# Shaping a minibinder for a flavodoxin-like protein

The target is a flavodoxin-like domain-containing protein from Flavobacterium hydrophilum.

Target sequence, possibly a single domain: MCFLKQNKTLIVFSSKGNSAKNSAFRILDNLNKETEILCLNDNFTLAQNLEFKNLILVCPTYGDEEMERRMEDFLVKSDWNNHQKKNFAICELGLYRGYLETEQGAGIIIKKYLLNKNLFFLGNLLSVDSIPLDDFSLIDKWSQEISSIL

Starting binder: SNYLDLSPGERERLFQKMLKEAEEHARLVKELMGASEERFEAAKPVIRARLREFLEGGMPPLQAKKEIQRIVAELIDQ

Backbone model:
């Protein structure tokens, strides 16, 4: 049986604080396509049943361990095997003093992982300094570009 | 947008469709967040009231859907 997947976009974010949530909802505001937004938690089994064409991930790069773990668990436990090609885009947050001490940011790791799962990368990786997050202009510009190619 | 341009019957059908979709979204959020059934049931009348307010006020359906998802997150995703 062939599932006809709608051109549905799913935004997922993982955050203990407000920066990823606010960024994710700002992205939602800029999309002109049918979109659903979800916060990741420990119930990943339910997430693997989600139907989508486009995935937008919003994640802290240097959030606390719980936040990184939830995004990692989502990526590892989700079932990426299906017949329809899926697209993805990445917005990473929290690129301040701690980011300079890492060899790879979380966004690059996520990108490599999903490329290896045969998803198609949309646009450019967005990296936004979220401490403080008081200027949404980069998110707005990026989101509008993503919306145009969904 | 198109909601206020619809006939009364078409408005009611669209409203019920959007309400069903909003409640399905809220249940998914409730399940993912591990929220109680009580919290989900308490959210439903708020979702219904706010969706009606948005559409009757002329908000485009796509925008109303986005605003409802923000409300669901405030009600359940805490």
């Amino acid at each position: 049986m062939c599932f006809l997947k709608q051109n549905k976009t799913l935004i997922v974010f993982s955050s203990k604080g407000n920066s990823a949530k606010n960024s994710a909802f700002r992205i939602l505001d800029n999309l002109n396509k049918e979109t659903e937004i979800l916060c990741l938690n420990d119930n990943f089994t339910l997430a693997q049943n989600l139907e989508f064409k486009n995935l937008i991930l919003v994640c802290p790069t240097y959030g606390d361990e719980e936040m990184e773990r939830r995004m990692e668990d989502f990526l590892v436990k989700s079932d990426w095997n299906n017949h329809q090609k899926k697209n993805f885009a990445i917005c990473e947050l929290g690129l301040y003093r701690g980011y300079l001490e890492t060899e790879q940011g979380a966004g690059i790791i996520i990108k490599k992982y999903l490329l290896n799962k045969n998803l198609f990368f949309l646009g450019n990786l967005l990296s936004v300094d979220s401490i403080p997050l008081d200027d949404f202009s980069l998110i707005d510009k990026w989101s509008q570009e993503i919306s145009s190619i969904l | 947008s198109n909601y206020l341009d619809l006939s009364p019957g078409e408005r009611e059908r669209l409203f019920q469709k959007m309400l069903k979709e909003a409640e399905e979204h809220a249940r998914l959020v409730k399940e993912l967040m591990g929220a109680s059934e009580e919290r989900f049931e308490a959210a439903k009348p708020v979702i219904r009231a706010r969706l009606r307010e948005f559409l009757e006020g002329g908000m485009p359906p796509l925008q109303a859907k986005k605003e409802i998802q923000r409300i669901v997150a405030e009600l359940i995703d805490q």

Every structure here is computed, and every verdict on binding rests on a prediction, not a measurement.

## The binder's first helix

Does K17E leave predicted binding intact? Yes, and it improves it. Neither lysine nor glutamate at this first-helix position keeps steady contact with the target, so the contacts don't explain the gain. E17 joins the baseline, the best design so far.

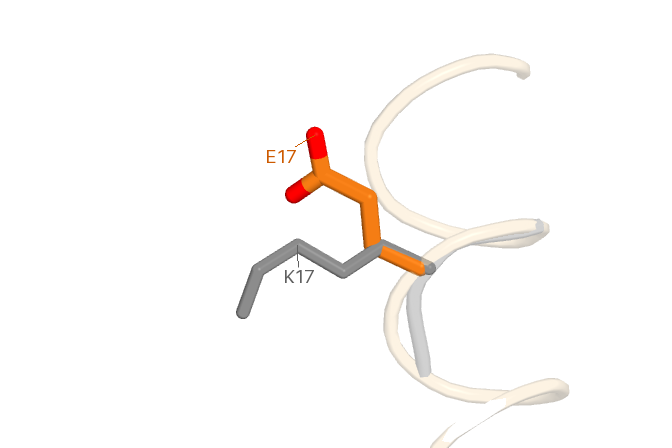
K17E, with no target residue near enough to draw; close-ups show old side chains in gray, new ones in orange and target residues in blue. These views use one predicted model apiece and draw its polar contacts as dashes; the text follows the consensus of the predictions, so the two can differ.

Is H25Y a neutral change? No, it is predicted to be very detrimental, leaving no reliable binding pose. The histidine rests against the target's strand residue E36 and hydrogen-bonds to it. The longer tyrosine may be unable to reproduce that arrangement in this baseline, so H25 stays.

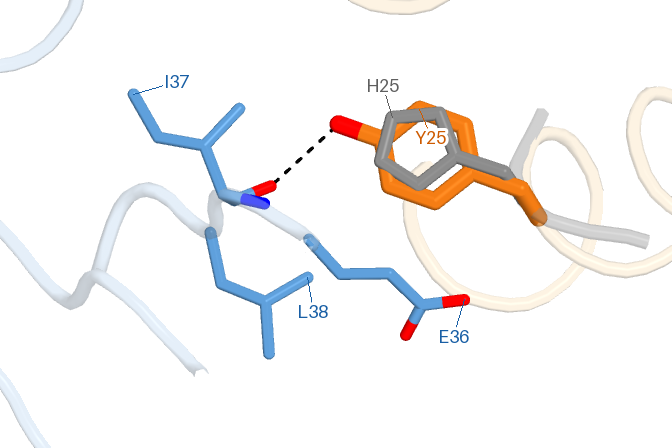
H25Y beside target E36, I37 and L38.

## Along both contact helices

True or false: L62R with A73F, both in the third helix, would boost affinity. False; predicted affinity goes down. F73 reaches beyond alanine's partner, target F25, to F13, I37, L38 and C39, while binder H25 shifts its hydrogen bond from target E36 to the backbone of I37. But where L62 lies against target N32 and E34, arginine only grazes N32. That loss may outweigh the ring's extra packing, though this step cannot separate the two. Neither is kept.

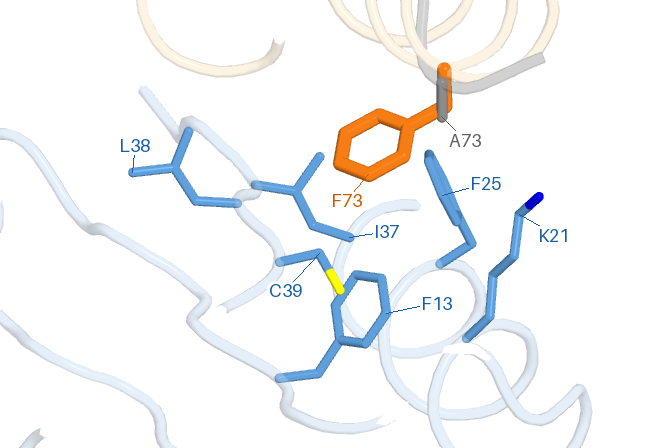
A73F among target F13, K21, F25, I37, L38 and C39.

Take E31R in the first helix with D77E in the tail: does binding drop? Yes, the prediction falls, and the binder sits differently. Originally, E31 brushes target N43, and D77 skims F13, K16 and C39. Now R31 packs against target E72 and V76 and forms salt bridges with E72 and D73, while E77 pairs with K112. These charge pairs belong to a less favored pose, and the baseline stands.

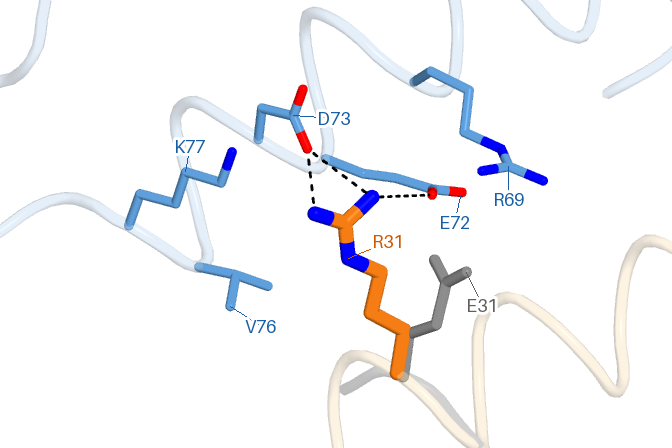
E31R near target R69, E72, D73, V76 and K77, with the old binder laid onto the new pose.

Does a variant carrying M33E and K65S bind about as well as the baseline? No, it is predicted to bind far worse, with no convincing placement. In the baseline, M33 leans on target K16, and K65 packs against target E34 and forms a salt bridge with it. Serine is too short and lacks the charge to do the same, a plausible cause, but the replacements are tested together and both are dropped.

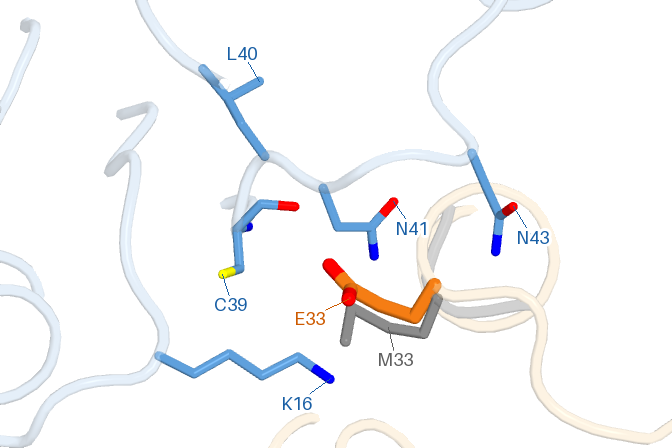
M33E laid onto the earlier pose, near target K16, C39, L40, N41 and N43.

## The end of the first helix

Does E31R alone preserve binding? No, it severely impairs predicted binding, and no dependable pose emerges. Glutamate's faint contact with target N43 hardly explains this, although the charge reversal could matter. E31 stays.

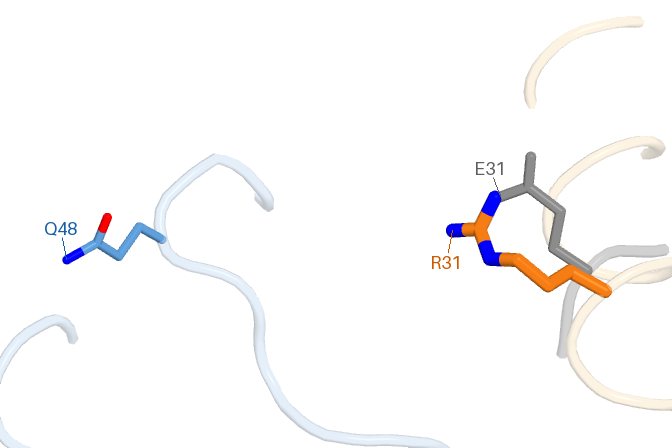
E31R near target Q48.

Is K30F neutral for binding? No, it is computed to be very harmful, and the binder finds no clear position. K30 has no lasting target contact, so the interface offers no explanation. The lysine remains.

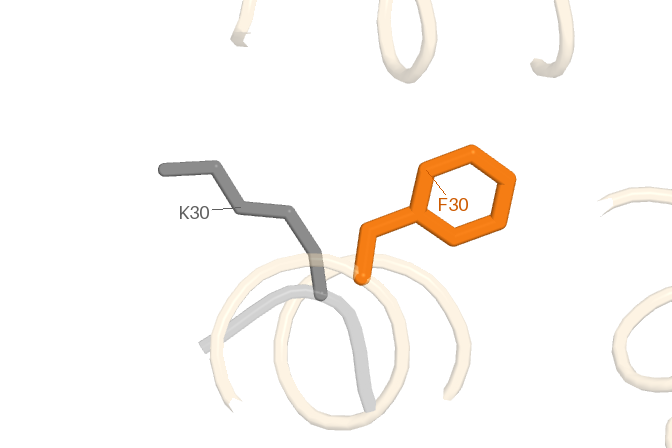
K30F, with no target residue close enough to show.

Would L32K raise affinity? No, predicted affinity plunges and the pose becomes uncertain. The leucine nestles against target L38 and F44, with a backbone hydrogen bond to N41. Lysine would bring a charge to this oily patch, probably at the cost of shedding its surrounding water. L32 is retained.

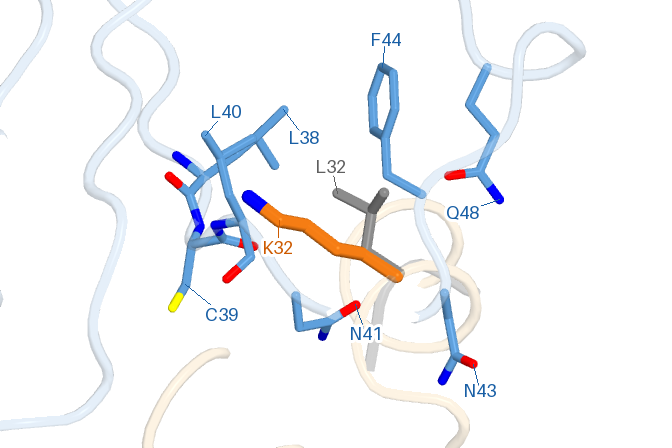
L32K laid onto the earlier pose, among target L38, C39, L40, N41, N43, F44 and Q48.

## Facing the tip of a target helix

With K66P, does binding drop? Yes, sharply in the prediction, with no trustworthy pose. From the binder's third helix, K66 packs against target L28 and hydrogen-bonds to the backbone of L28, D29 and L31. A target helix ends here, and lysine's positive tip suits the carbonyl oxygens exposed at such ends. Proline cannot donate those bonds and may also distort the binder's helix, so it is discarded.

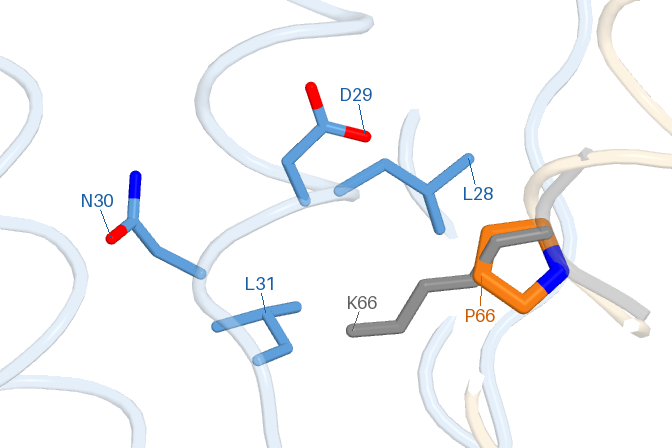
K66P laid onto the earlier pose, beside target L28, D29, N30 and L31.

Does the K66F variant match the baseline? No, its predicted binding is far worse, again without a settled pose. Phenylalanine fits a helix better than proline and could pack against target L28, but it cannot donate lysine's hydrogen bonds either. Together, these steps suggest that the charged tip matters, and K66 stays.

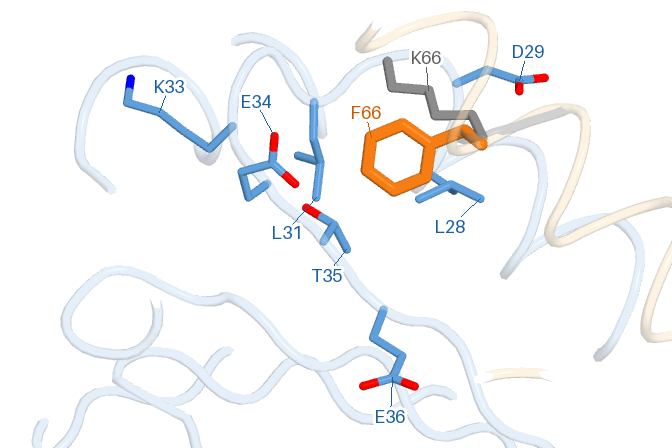
K66F laid onto the earlier pose, near target L28, D29, L31, K33, E34, T35 and E36.

## Around the target's strand and its flanking loops

Does M33E together with A73Y leave binding intact? Yes, and predicted binding improves. E33 gives up methionine's packing on target K16 and only lightly meets C39 and N41. Y73 keeps alanine's contact with target F25, adds L38 and C39, and hydrogen-bonds to the backbone of C39. Binder H25 again trades its bond to target E36 for the backbone of I37.

Tyrosine's ring and hydroxyl seem well suited to a greasy surface edged by backbone, though the gain belongs to the pair. Both enter the baseline, showing that E33 can be accommodated with K65 and Y73 present.

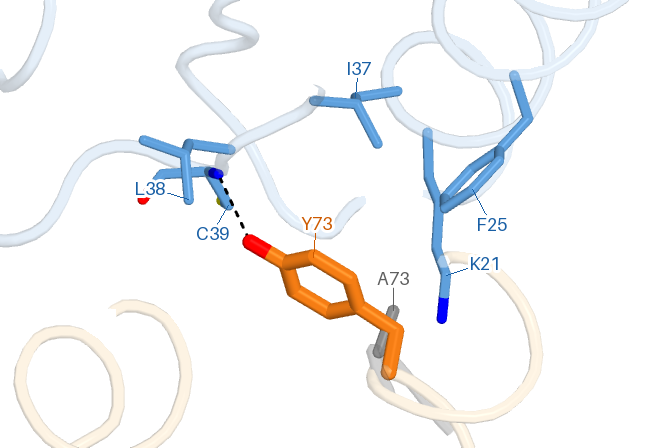
A73Y among target K21, F25, I37, L38 and C39.

Is L62Q a neutral replacement? No, it is predicted to be detrimental. Leucine packs against target N32 and E34, whereas glutamine holds no steady contact, and binder K65 also loses its packing on E34. As with arginine earlier, a flexible polar side chain seems to sit less well on this loop. L62 remains.

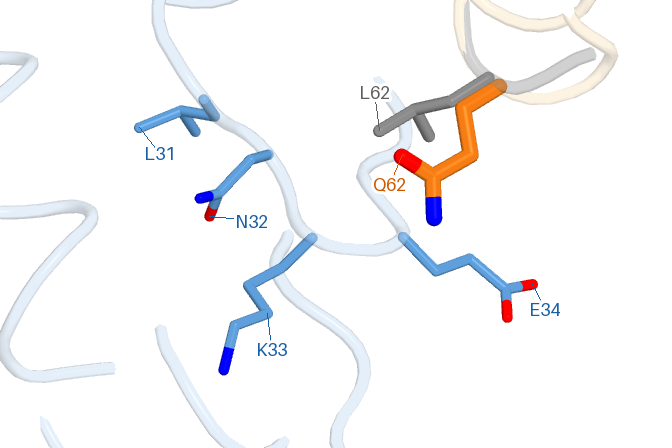
L62Q beside target L31, N32, K33 and E34.

True or false: H25Y would boost affinity in the current baseline. True, predicted affinity goes up. Like the histidine, Y25 packs against target E36 and hydrogen-bonds to the backbone of I37. Elsewhere, binder E33 gains a hydrogen bond to target N41, binder L62 reaches target K33, and binder E21 no longer sits close to the like-charged target E34.

Why does the earlier setback reverse? With E33 and Y73 present, H25 has already given up its bond to E36, so tyrosine may now slip into an arrangement that suits it. Y25 is carried forward.

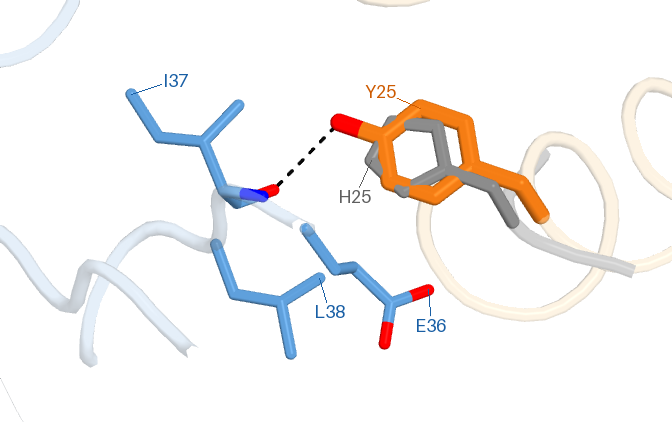
H25Y in the updated baseline, beside target E36, I37 and L38.

Now Y73V: does binding fall? Yes, the predicted drop is large. Valine still touches target F25 but loses the packing on L38 and C39 and the hydrogen bond to C39's backbone. This single replacement supports the importance of tyrosine's reach, so Y73 stays.

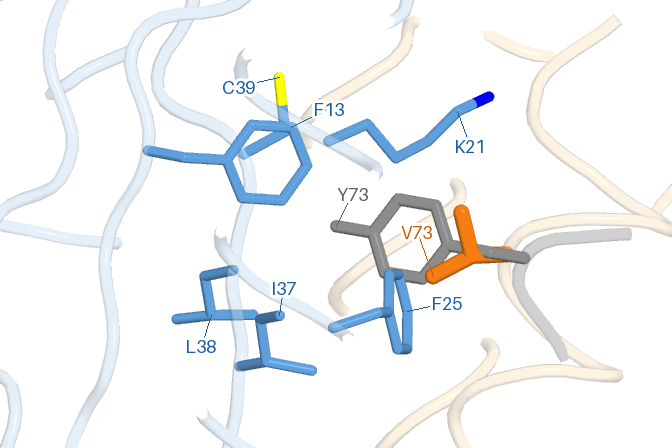
Y73V near target F13, K21, F25, I37, L38 and C39.

## The hydrophobic patch at target L38

Does the variant with L28H and L32F bind about as well as the baseline? No, it is predicted to bind much worse. Binder L28 packs against target L38, but histidine merely grazes E36 and L50. F32 keeps target L38, exchanges F44 for L46 and A47, and makes a backbone hydrogen bond to N41. Binder L62 also loses target K33. The rings may fit this patch less snugly, though neither can be blamed alone. Both leucines stay.

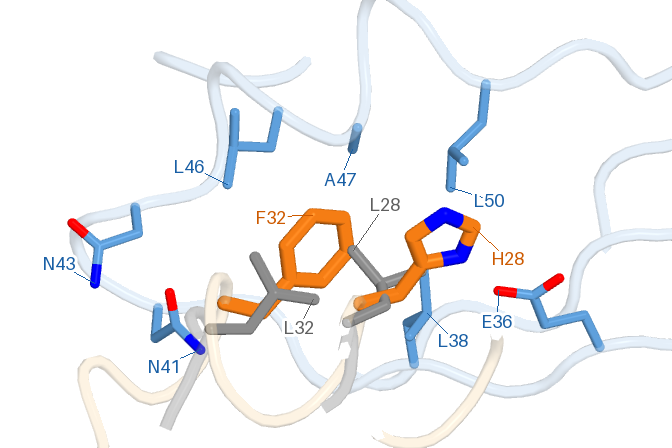
L28H and L32F near target E36, L38, N41, N43, L46, A47 and L50.

Does L28W leave binding intact? No, it greatly weakens predicted binding. Tryptophan keeps leucine's contact with target L38 and adds L50, but binder Y25 loses its packing on target E36. The bulky ring may disturb its neighbor a helical turn away, and it is not adopted.

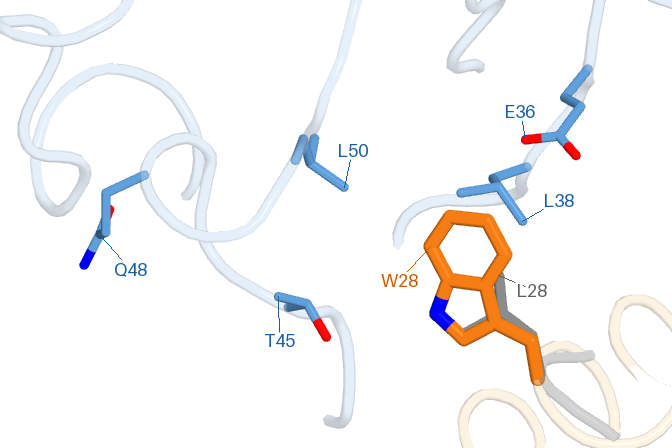
L28W near target E36, L38, T45, Q48 and L50.

## What this target wants

The best design carries K17E, H25Y, M33E and A73Y. It is predicted to bind far better than the start, with a confidently modelled interface.

Final binder: SNYLDLSPGERERLFQEMLKEAEEYARLVKELEGASEERFEAAKPVIRARLREFLEGGMPPLQAKKEIQRIVYELIDQ

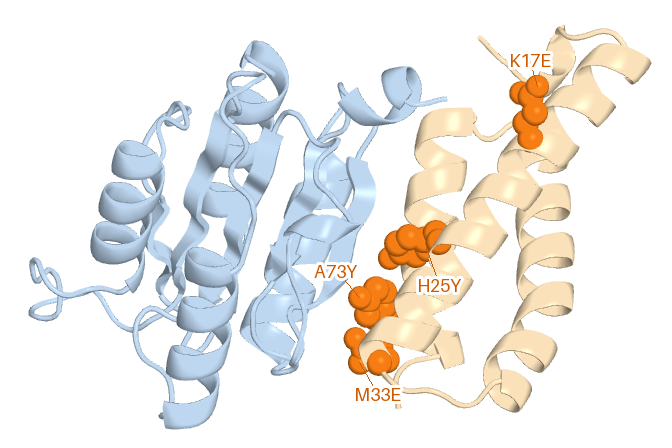
The final complex, with the target pale blue, the binder pale orange and changed side chains as orange spheres.

The predictions favor gripping the target's strand from T35 to C39 through its backbone. Binder Y25 bonds to I37, Q69 to T35 and I37, and Y73 to C39, with Y73's ring also covering target F25 and L38. Tyrosine at 25 is favored only in the design that already has E33 and Y73.

For packing, the predictions favor leucines: binder L28 and L32 against target L38, with L32 also on F44, and L62 against the loop from N32 to E34. Around them, binder K66 caps the target helix, K65 pairs with target E34, R70 with target D29, and E33 and D77 with target K16. Q69 and R70 are never varied, so their roles rest on modelled contacts alone.

The predictions argue against rings at binder position 28, a positive charge at 32, polar side chains at 62, a small one at 73, and losing lysine at 66. They also favor E17, K30 and E31, for reasons their contacts do not reveal.